User: Which surface of the bacterial ribonuclease VapC does this antibody Fv cover?

Target: MAVLLDTNVVSELLRPSPNPTVERWVAGHEAADLCFSAVGEAELRYGVALLPAGRRRDALAGAVEAILREDFEDRLLPFDSRAAREYANIAASRRIAGRPVAPGNCQIAAIARSRGLTVATRNVRDFADMEIELVDPWAKP

Starting antibody: VH: QVQLVQSGAEVKKPGASVKVSCKASGYDFTVRQLHWVRQAPGQGLEWMGYINMYNGSPKYNEKFKGKATMTSDTSASTAYMELSSLRSDDTAVYYCARTIILSRALRYWGQGTTVTVSS VL: DIVMTQSPSTLSASVGDRVTITCKASQSVNNKLAWYQQKPGKAPKLLISDAKTLESGVPSRFSGSGSGTEFTLTISSLQPDDFATYFCQQYYDEPITFGQGTKLEIK

Backbone model:
Amino acid sequence: MAVLLDTNVVSELLRPSPNPTVERWVAGHEAADLCFSAVGEAELRYGVALLPAGRRRDALAGAVEAILREDFEDRLLPFDSRAAREYANIAASRRIAGRPVAPGNCQIAAIARSRGLTVATRNVRDFADMEIELVDPWAKP
Amino acid sequence: QVQLVQSGAEVKKPGASVKVSCKASGYDFTVRQLHWVRQAPGQGLEWMGYINMYNGSPKYNEKFKGKATMTSDTSASTAYMELSSLRSDDTAVYYCARTIILSRALRYWGQGTTVTVSS
Amino acid sequence: DIVMTQSPSTLSASVGDRVTITCKASQSVNNKLAWYQQKPGKAPKLLISDAKTLESGVPSRFSGSGSGTEFTLTISSLQPDDFATYFCQQYYDEPITFGQGTKLEIK
């Protein structure tokens, strides 16, 4: 079953000592079923850009480049016209409900919904009521 | 493009030690786990363990504890494996190999370092 | 330790043949199984991960199947370049273990 990873899941995997529960969750999937998004890529690269110049920034930049090129390859999903249609519906629905969603989260949800993907995220509440399947890799079995 | 380049062949006498290096290059220089695999002449492959390149923490196959010592120099993108108290049955080709983050299959391999232990 | 047992140990075949190599695990490894090709004097090359996922650049004549304890590597139409030794490897549990290898000889 294909899953779109929110940025916080990928950020966890890039930490020196990732949470073991998240690592086991990832290990329970075929690598080919794990997708990421261009929105998530932007968030990762932005986070690197905010770090002071030095060895830490260079190491994280290398790790980000490696996971994007080696792990995800052609599973780095764009925010395309199909996702844009879903975005409009999600954002409008959440605004009408009085629970506006941050643009980045809405874009990720829109990508997932346009492709029928489950979203993996630490922050399931941020994605509530968007008609997408959700999973929290940090949740204990 | 990821490359793992290993140090050259070694010939040693029993009781000596040897240190093999594995340098990572390309845009993937911050390898998280670098694995060591050995292959005795005409034999299959044996996993020896790995070292976490971020923090230098090794994990050994129990079979090789006390024989192998794995270290790293993160600034040089280089992992090392030292074999102590060499015996003739330590004669083998020693490979470094690396996973990707989402999979523990060994996608990238060094060219191998032949260690020959003879009197 | 999870023991990986390959069969056959040696296989002779002709160019164009369909060949199958099997790998049996002593306990379930789910789909965490890889296949490697090794030519004389060279490092192993990853062909298949997660039992059936073909690695980038690997010819489509290679395929993998199975889950749990029994796995197969199939070459649908053998080519001269396929002469090699093939290893299965589980990465479900530590220590990571390999099969003993299958030497594929081309007649």

Expert: It covers a patch of helices and loops that mixes acidic and hydrophobic side chains. All structures and outcomes here are computed predictions, with no laboratory measurement behind them. Numbering runs sequentially along each chain, and each step is compared with the baseline, the best design so far.

User: How does heavy-chain N55F + I101R affect recognition?

Expert: Asn55 grazes target Pro16 and Ser17, while Ile101 rests against target Ile67 and hydrogen-bonds through its backbone to Asp71. Predicted recognition suffers greatly. No reliable pose emerges, so neither substitution can be singled out.

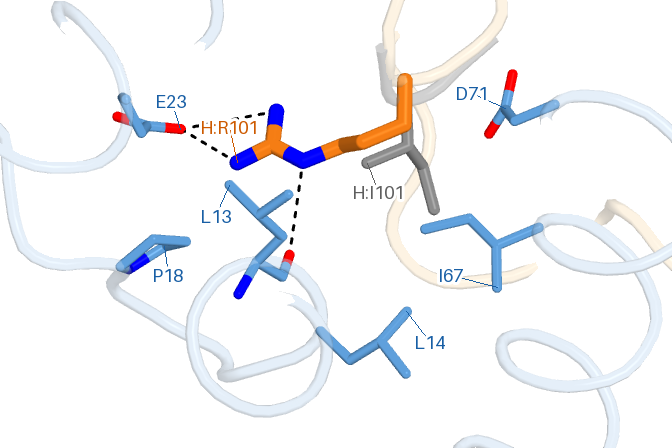
Heavy-chain I101R is shown near target Ile67 and Asp71, with the old side chain gray, the new one orange and target residues blue. Dashes in these pictures mark polar contacts in a single prediction; the text counts only contacts that most of the models share.

User: Does heavy-chain Y54R bind more tightly than the baseline?

Expert: Tyr54 lies against target Pro16. Predicted binding is tighter, so the substitution is kept. Arg54 retains that contact and hydrogen-bonds to the target's Leu14 backbone, while heavy-chain Asn52 and Asn55 gain bonds to the Pro16 backbone. Arginine's long reach probably suits these carbonyl oxygens.

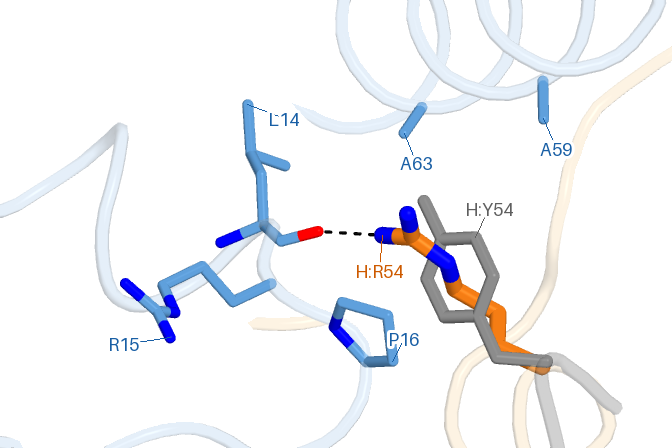
Heavy-chain Y54R appears beside target Leu14, Arg15 and Pro16.

User: How's binding affected by heavy-chain R98Y?

Expert: Arg98 forms a salt bridge with target Glu70. The predicted effect is negative. Tyr98 makes no lasting contact, and although heavy-chain Tyr108 gains a hydrogen bond to Glu70, that apparently cannot replace the charge pair.

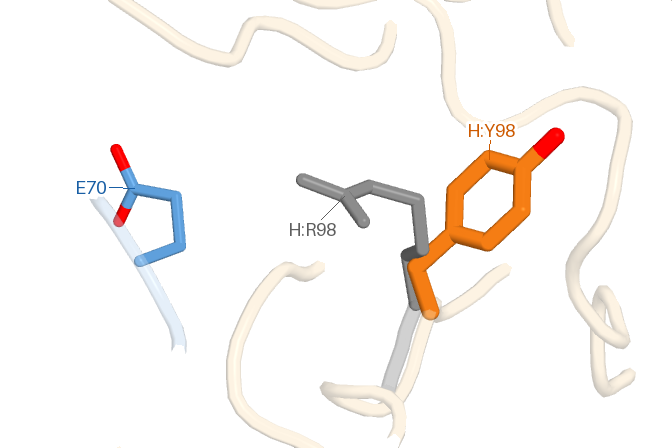
Heavy-chain R98Y is shown with target Glu70.

User: Any binding penalty from heavy-chain D28T + light-chain N31S?

Expert: Asp28 brushes target Asp58 and Gly62, and Asn31 hydrogen-bonds to target Glu30. The prediction is a bonus, and both join the baseline. Thr28 only grazes target Ala66, and Ser31 only grazes Glu30. Removing a negative charge near Asp58 may help, but neither substitution is isolated.

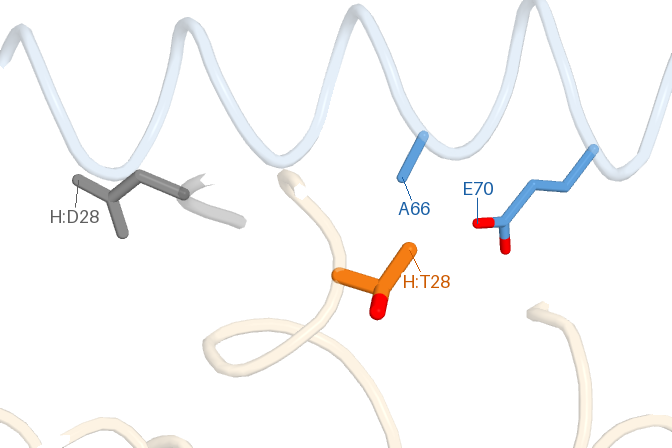
Heavy-chain D28T appears near target Ala66 and Glu70, with the old binder laid onto the new pose.

User: Could you help me understand what heavy-chain Y27I + T30M does to recognition?

Expert: Tyr27 lies along target Glu65, Ala66, Arg69 and Glu70, and Thr30 skims target Ala59. Predicted recognition looks essentially the same, so the baseline stays. Neither new residue holds a contact, suggesting that the tyrosine's packing is dispensable.

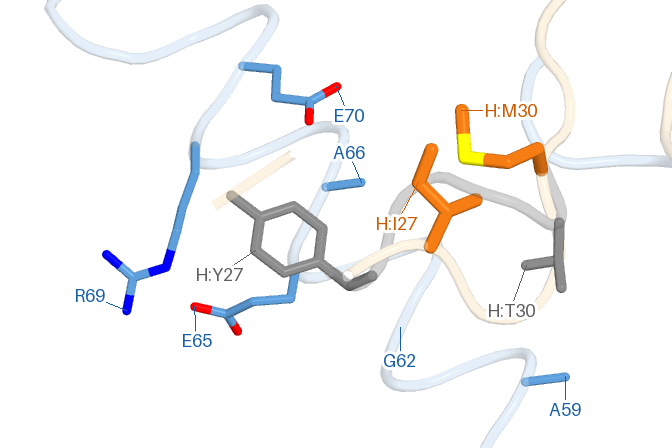
Heavy-chain Y27I + T30M is shown with target Ala59, Glu65, Ala66, Arg69 and Glu70.

User: Is binding tighter with heavy-chain V31I?

Expert: Val31 just reaches target Ala66. Computed binding is essentially unchanged, and valine stays. Ile31 nestles against target Leu14 and Ala63, but this extra hydrophobic contact brings no evident gain.

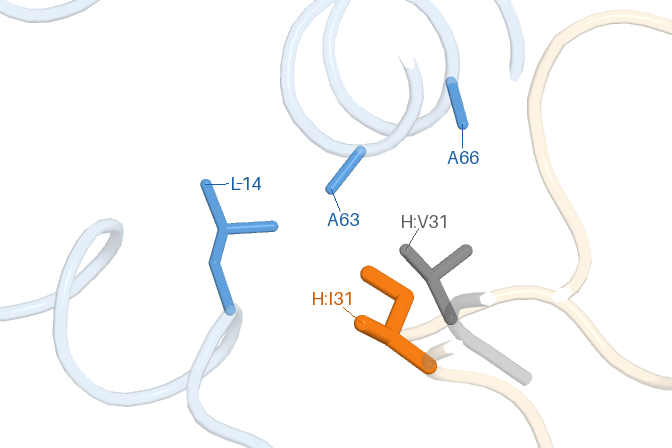
Heavy-chain V31I appears with target Leu14, Ala63 and Ala66.

User: How does binding respond to heavy-chain R107P?

Expert: Arg107 hydrogen-bonds to the target's Glu70 backbone and pairs with its Glu73. Predicted binding hardly responds, and the baseline stands. Pro107 loses both contacts, but heavy-chain Arg32 gains salt bridges to target Glu70 and Asp71, perhaps compensating.

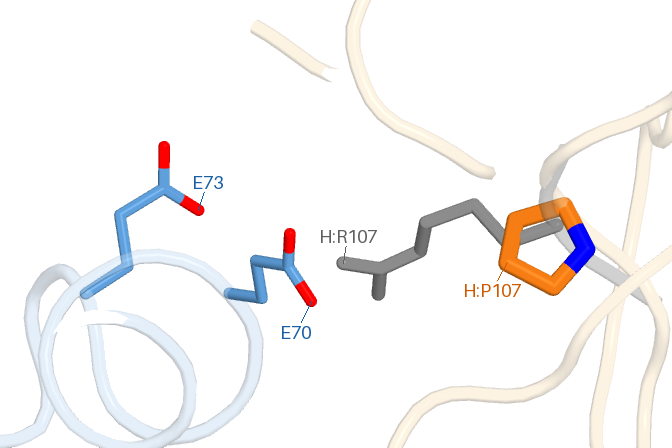
Heavy-chain R107P is shown with target Glu70 and Glu73.

User: Is there a penalty for heavy-chain R107N + light-chain D50N?

Expert: Arg107 has those same contacts, while Asp50 sits against target Glu30 and hydrogen-bonds to the target's Ala31 backbone. A large penalty is predicted. Asn107 disengages, and Asn50 keeps the packing but loses the hydrogen bond. Since proline is tolerated at heavy-chain 107, D50N is the likelier cause, though this pair cannot prove it.

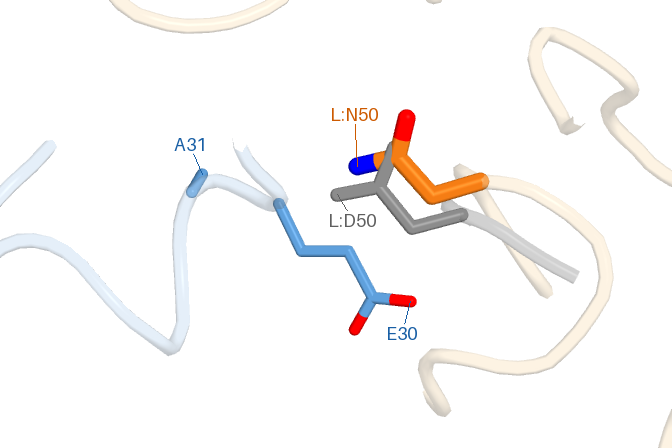
Light-chain D50N appears beside target Glu30 and Ala31.

User: I wonder how light-chain D50Y affects recognition.

Expert: Asp50 again starts against target Glu30, bonded to the Ala31 backbone. Modelled recognition suffers badly. Tyr50 touches target His29 and Glu30 without that bond, and light-chain Lys32 loses its bond to the His29 backbone. Both replacements remove the charge and the Ala31 bond, suggesting that this spot needs a small carboxylate.

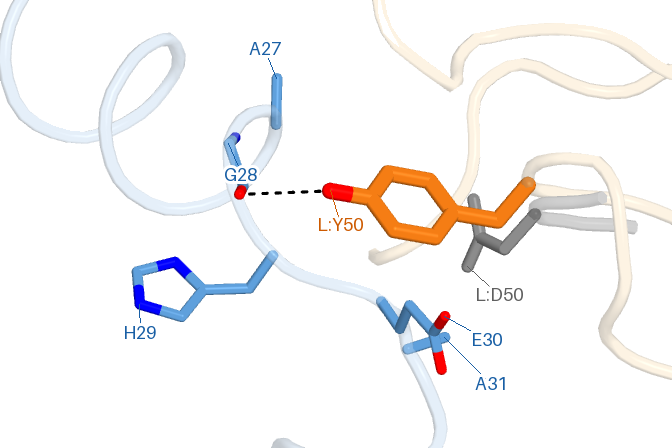
Light-chain D50Y is shown near target His29, Glu30 and Ala31.

User: Does heavy-chain P58T + I100R hold the target more tightly?

Expert: Pro58 has no stable contact, and Ile100 leans on target Glu70 and Asp71. Tighter binding is predicted, so both carry forward. Thr58 stays off the target, Arg100 packs against Glu70 alone, and heavy-chain Arg107 loses its bond to the Glu70 backbone. Positive charge may suit this acidic patch, but Arg100 shows no salt bridge, and either substitution could be responsible.

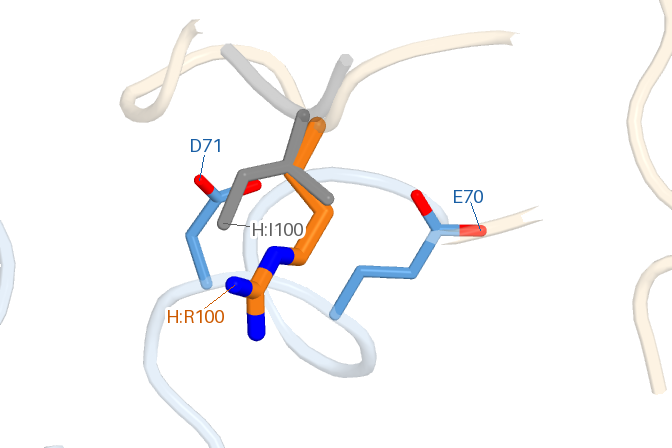
Heavy-chain I100R appears with target Glu70 and Asp71.

User: How's binding affected by heavy-chain L106F?

Expert: Leu106 has no regular partner on the target. Predicted binding isn't really affected, so leucine stays. Phe106 has no partner either, and new contacts from heavy-chain Thr30 to target Ala59 and Ala63, and from heavy-chain Arg32 to target Pro16, bring no clear benefit.

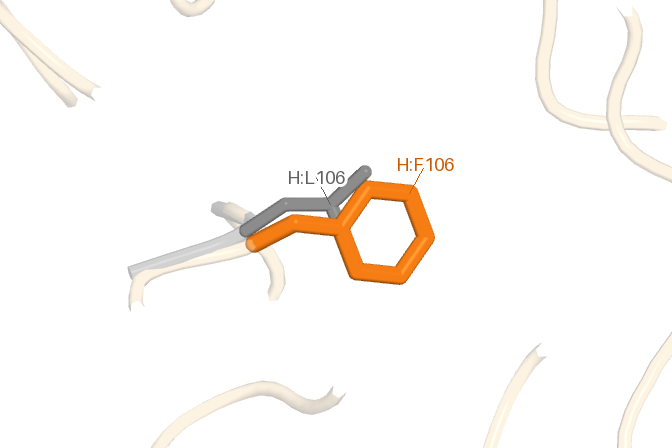
Heavy-chain L106F is shown with no target residue close enough to draw.

User: Any cost to heavy-chain L106F + light-chain I96W?

Expert: Neither Leu106 nor Ile96 steadily touches the target. No cost is predicted, and no bonus either, so neither is kept. Both aromatic replacements remain out of contact, which probably explains the indifference.

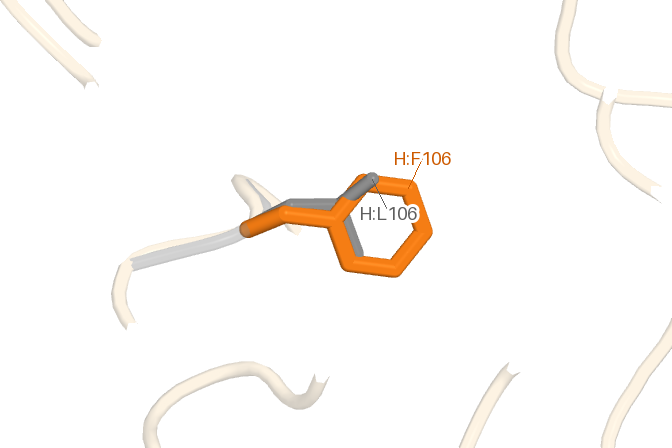
Heavy-chain L106F from this pair appears without any nearby target residue.

User: What happens to recognition with heavy-chain R32Y?

Expert: In this baseline, Arg32 rests on target Pro18 and forms a salt bridge with Glu23. Predicted recognition suffers. Tyr32 instead meets target Ala66 and hydrogen-bonds to Glu70, while heavy-chain Tyr27 loses packing. Losing the charge pair plausibly outweighs new bonds from heavy-chain Arg54 and Asn55 to the target's backbone.

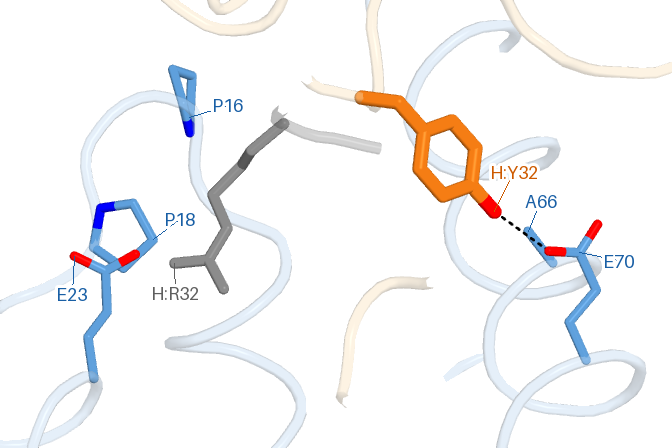
Heavy-chain R32Y is shown with target Pro18, Glu23, Ala66 and Glu70.

User: Does heavy-chain I101M + light-chain S31N tighten binding?

Expert: Ile101 contacts target Ile67 and Asp71, and Ser31 grazes target Glu30. Predicted binding is weaker. Met101 keeps isoleucine's contacts and Asn31 regains its hydrogen bond to Glu30, but light-chain Lys52 loses its salt bridge to that glutamate. That trade may be unfavorable, though methionine could also contribute.

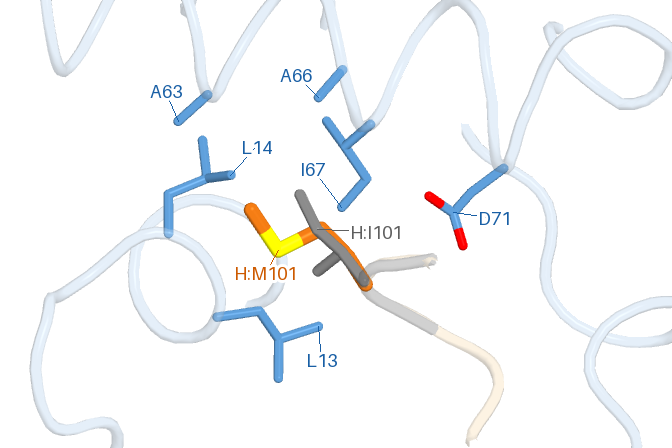
Heavy-chain I101M appears near target Leu13, Leu14, Ile67 and Asp71.

User: How does binding fare with heavy-chain R32H + L102Y?

Expert: Arg32 holds target Pro18 and Glu23, while Leu102 sits among target Leu34, Ile67, Asp71 and Phe72. The predicted effect is strongly negative. His32 merely brushes target Ala66 and Glu70. Tyr102 loses Ile67 but reaches target Val26 and Ala31, adding hydrogen bonds to Arg75 and the Asp71 backbone. The missing Glu23 bridge, a bulkier polar group in a hydrophobic patch, or both may be responsible.

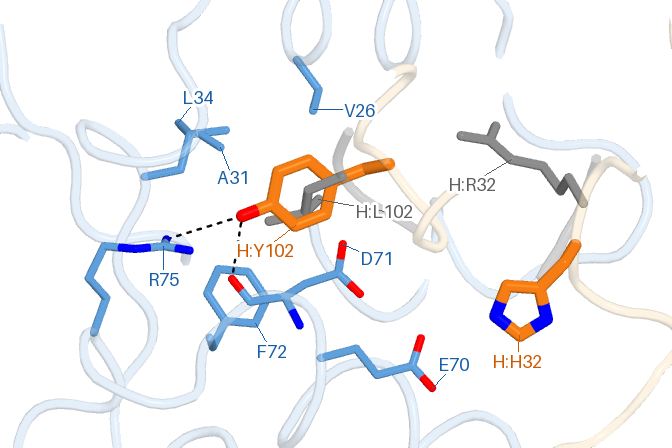
Heavy-chain R32H + L102Y is shown with target Val26, Leu34, Asp71, Phe72 and Arg75.

User: Which design comes out best overall?

Expert: The one carrying heavy-chain D28T + Y54R + P58T + I100R and light-chain N31S. It is predicted to bind far better than the start, with a confidently modelled interface.

Final antibody: VH: QVQLVQSGAEVKKPGASVKVSCKASGYTFTVRQLHWVRQAPGQGLEWMGYINMRNGSTKYNEKFKGKATMTSDTSASTAYMELSSLRSDDTAVYYCARTRILSRALRYWGQGTTVTVSS VL: DIVMTQSPSTLSASVGDRVTITCKASQSVNSKLAWYQQKPGKAPKLLISDAKTLESGVPSRFSGSGSGTEFTLTISSLQPDDFATYFCQQYYDEPITFGQGTKLEIK

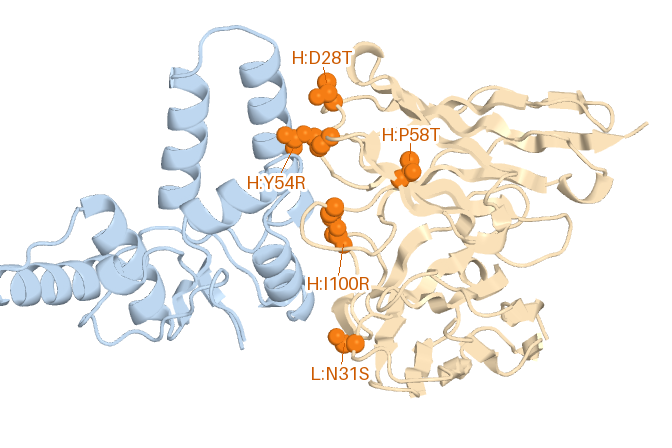
The whole final complex shows the target in pale blue, the binder in pale orange and side chains that differ from the start as orange spheres.

User: What does this target want from a binder?

Expert: The predictions favor positive side chains facing its acids: heavy-chain Arg32 at target Glu23, heavy-chain Arg98 at target Glu70, and possibly light-chain Lys52 at target Glu30. They also favor hydrogen bonds to the target's backbone, from heavy-chain Arg54 to Leu14 and light-chain Asp50 to Ala31. Aliphatic heavy-chain Ile101 and Leu102 appear to suit the hydrophobic patch around target Ile67, although their evidence comes only from paired substitutions, as does that for heavy-chain Thr28, Thr58 and Arg100 and light-chain Ser31.

They disfavor exchanging the salt-bridging arginines at heavy-chain 32 and 98 for aromatics, or disturbing light-chain Asp50. Extra bulk at heavy-chain 31 or 106 offers no predicted gain, so preserving the key charge pairs and backbone bonds seems to matter more than simply adding contacts.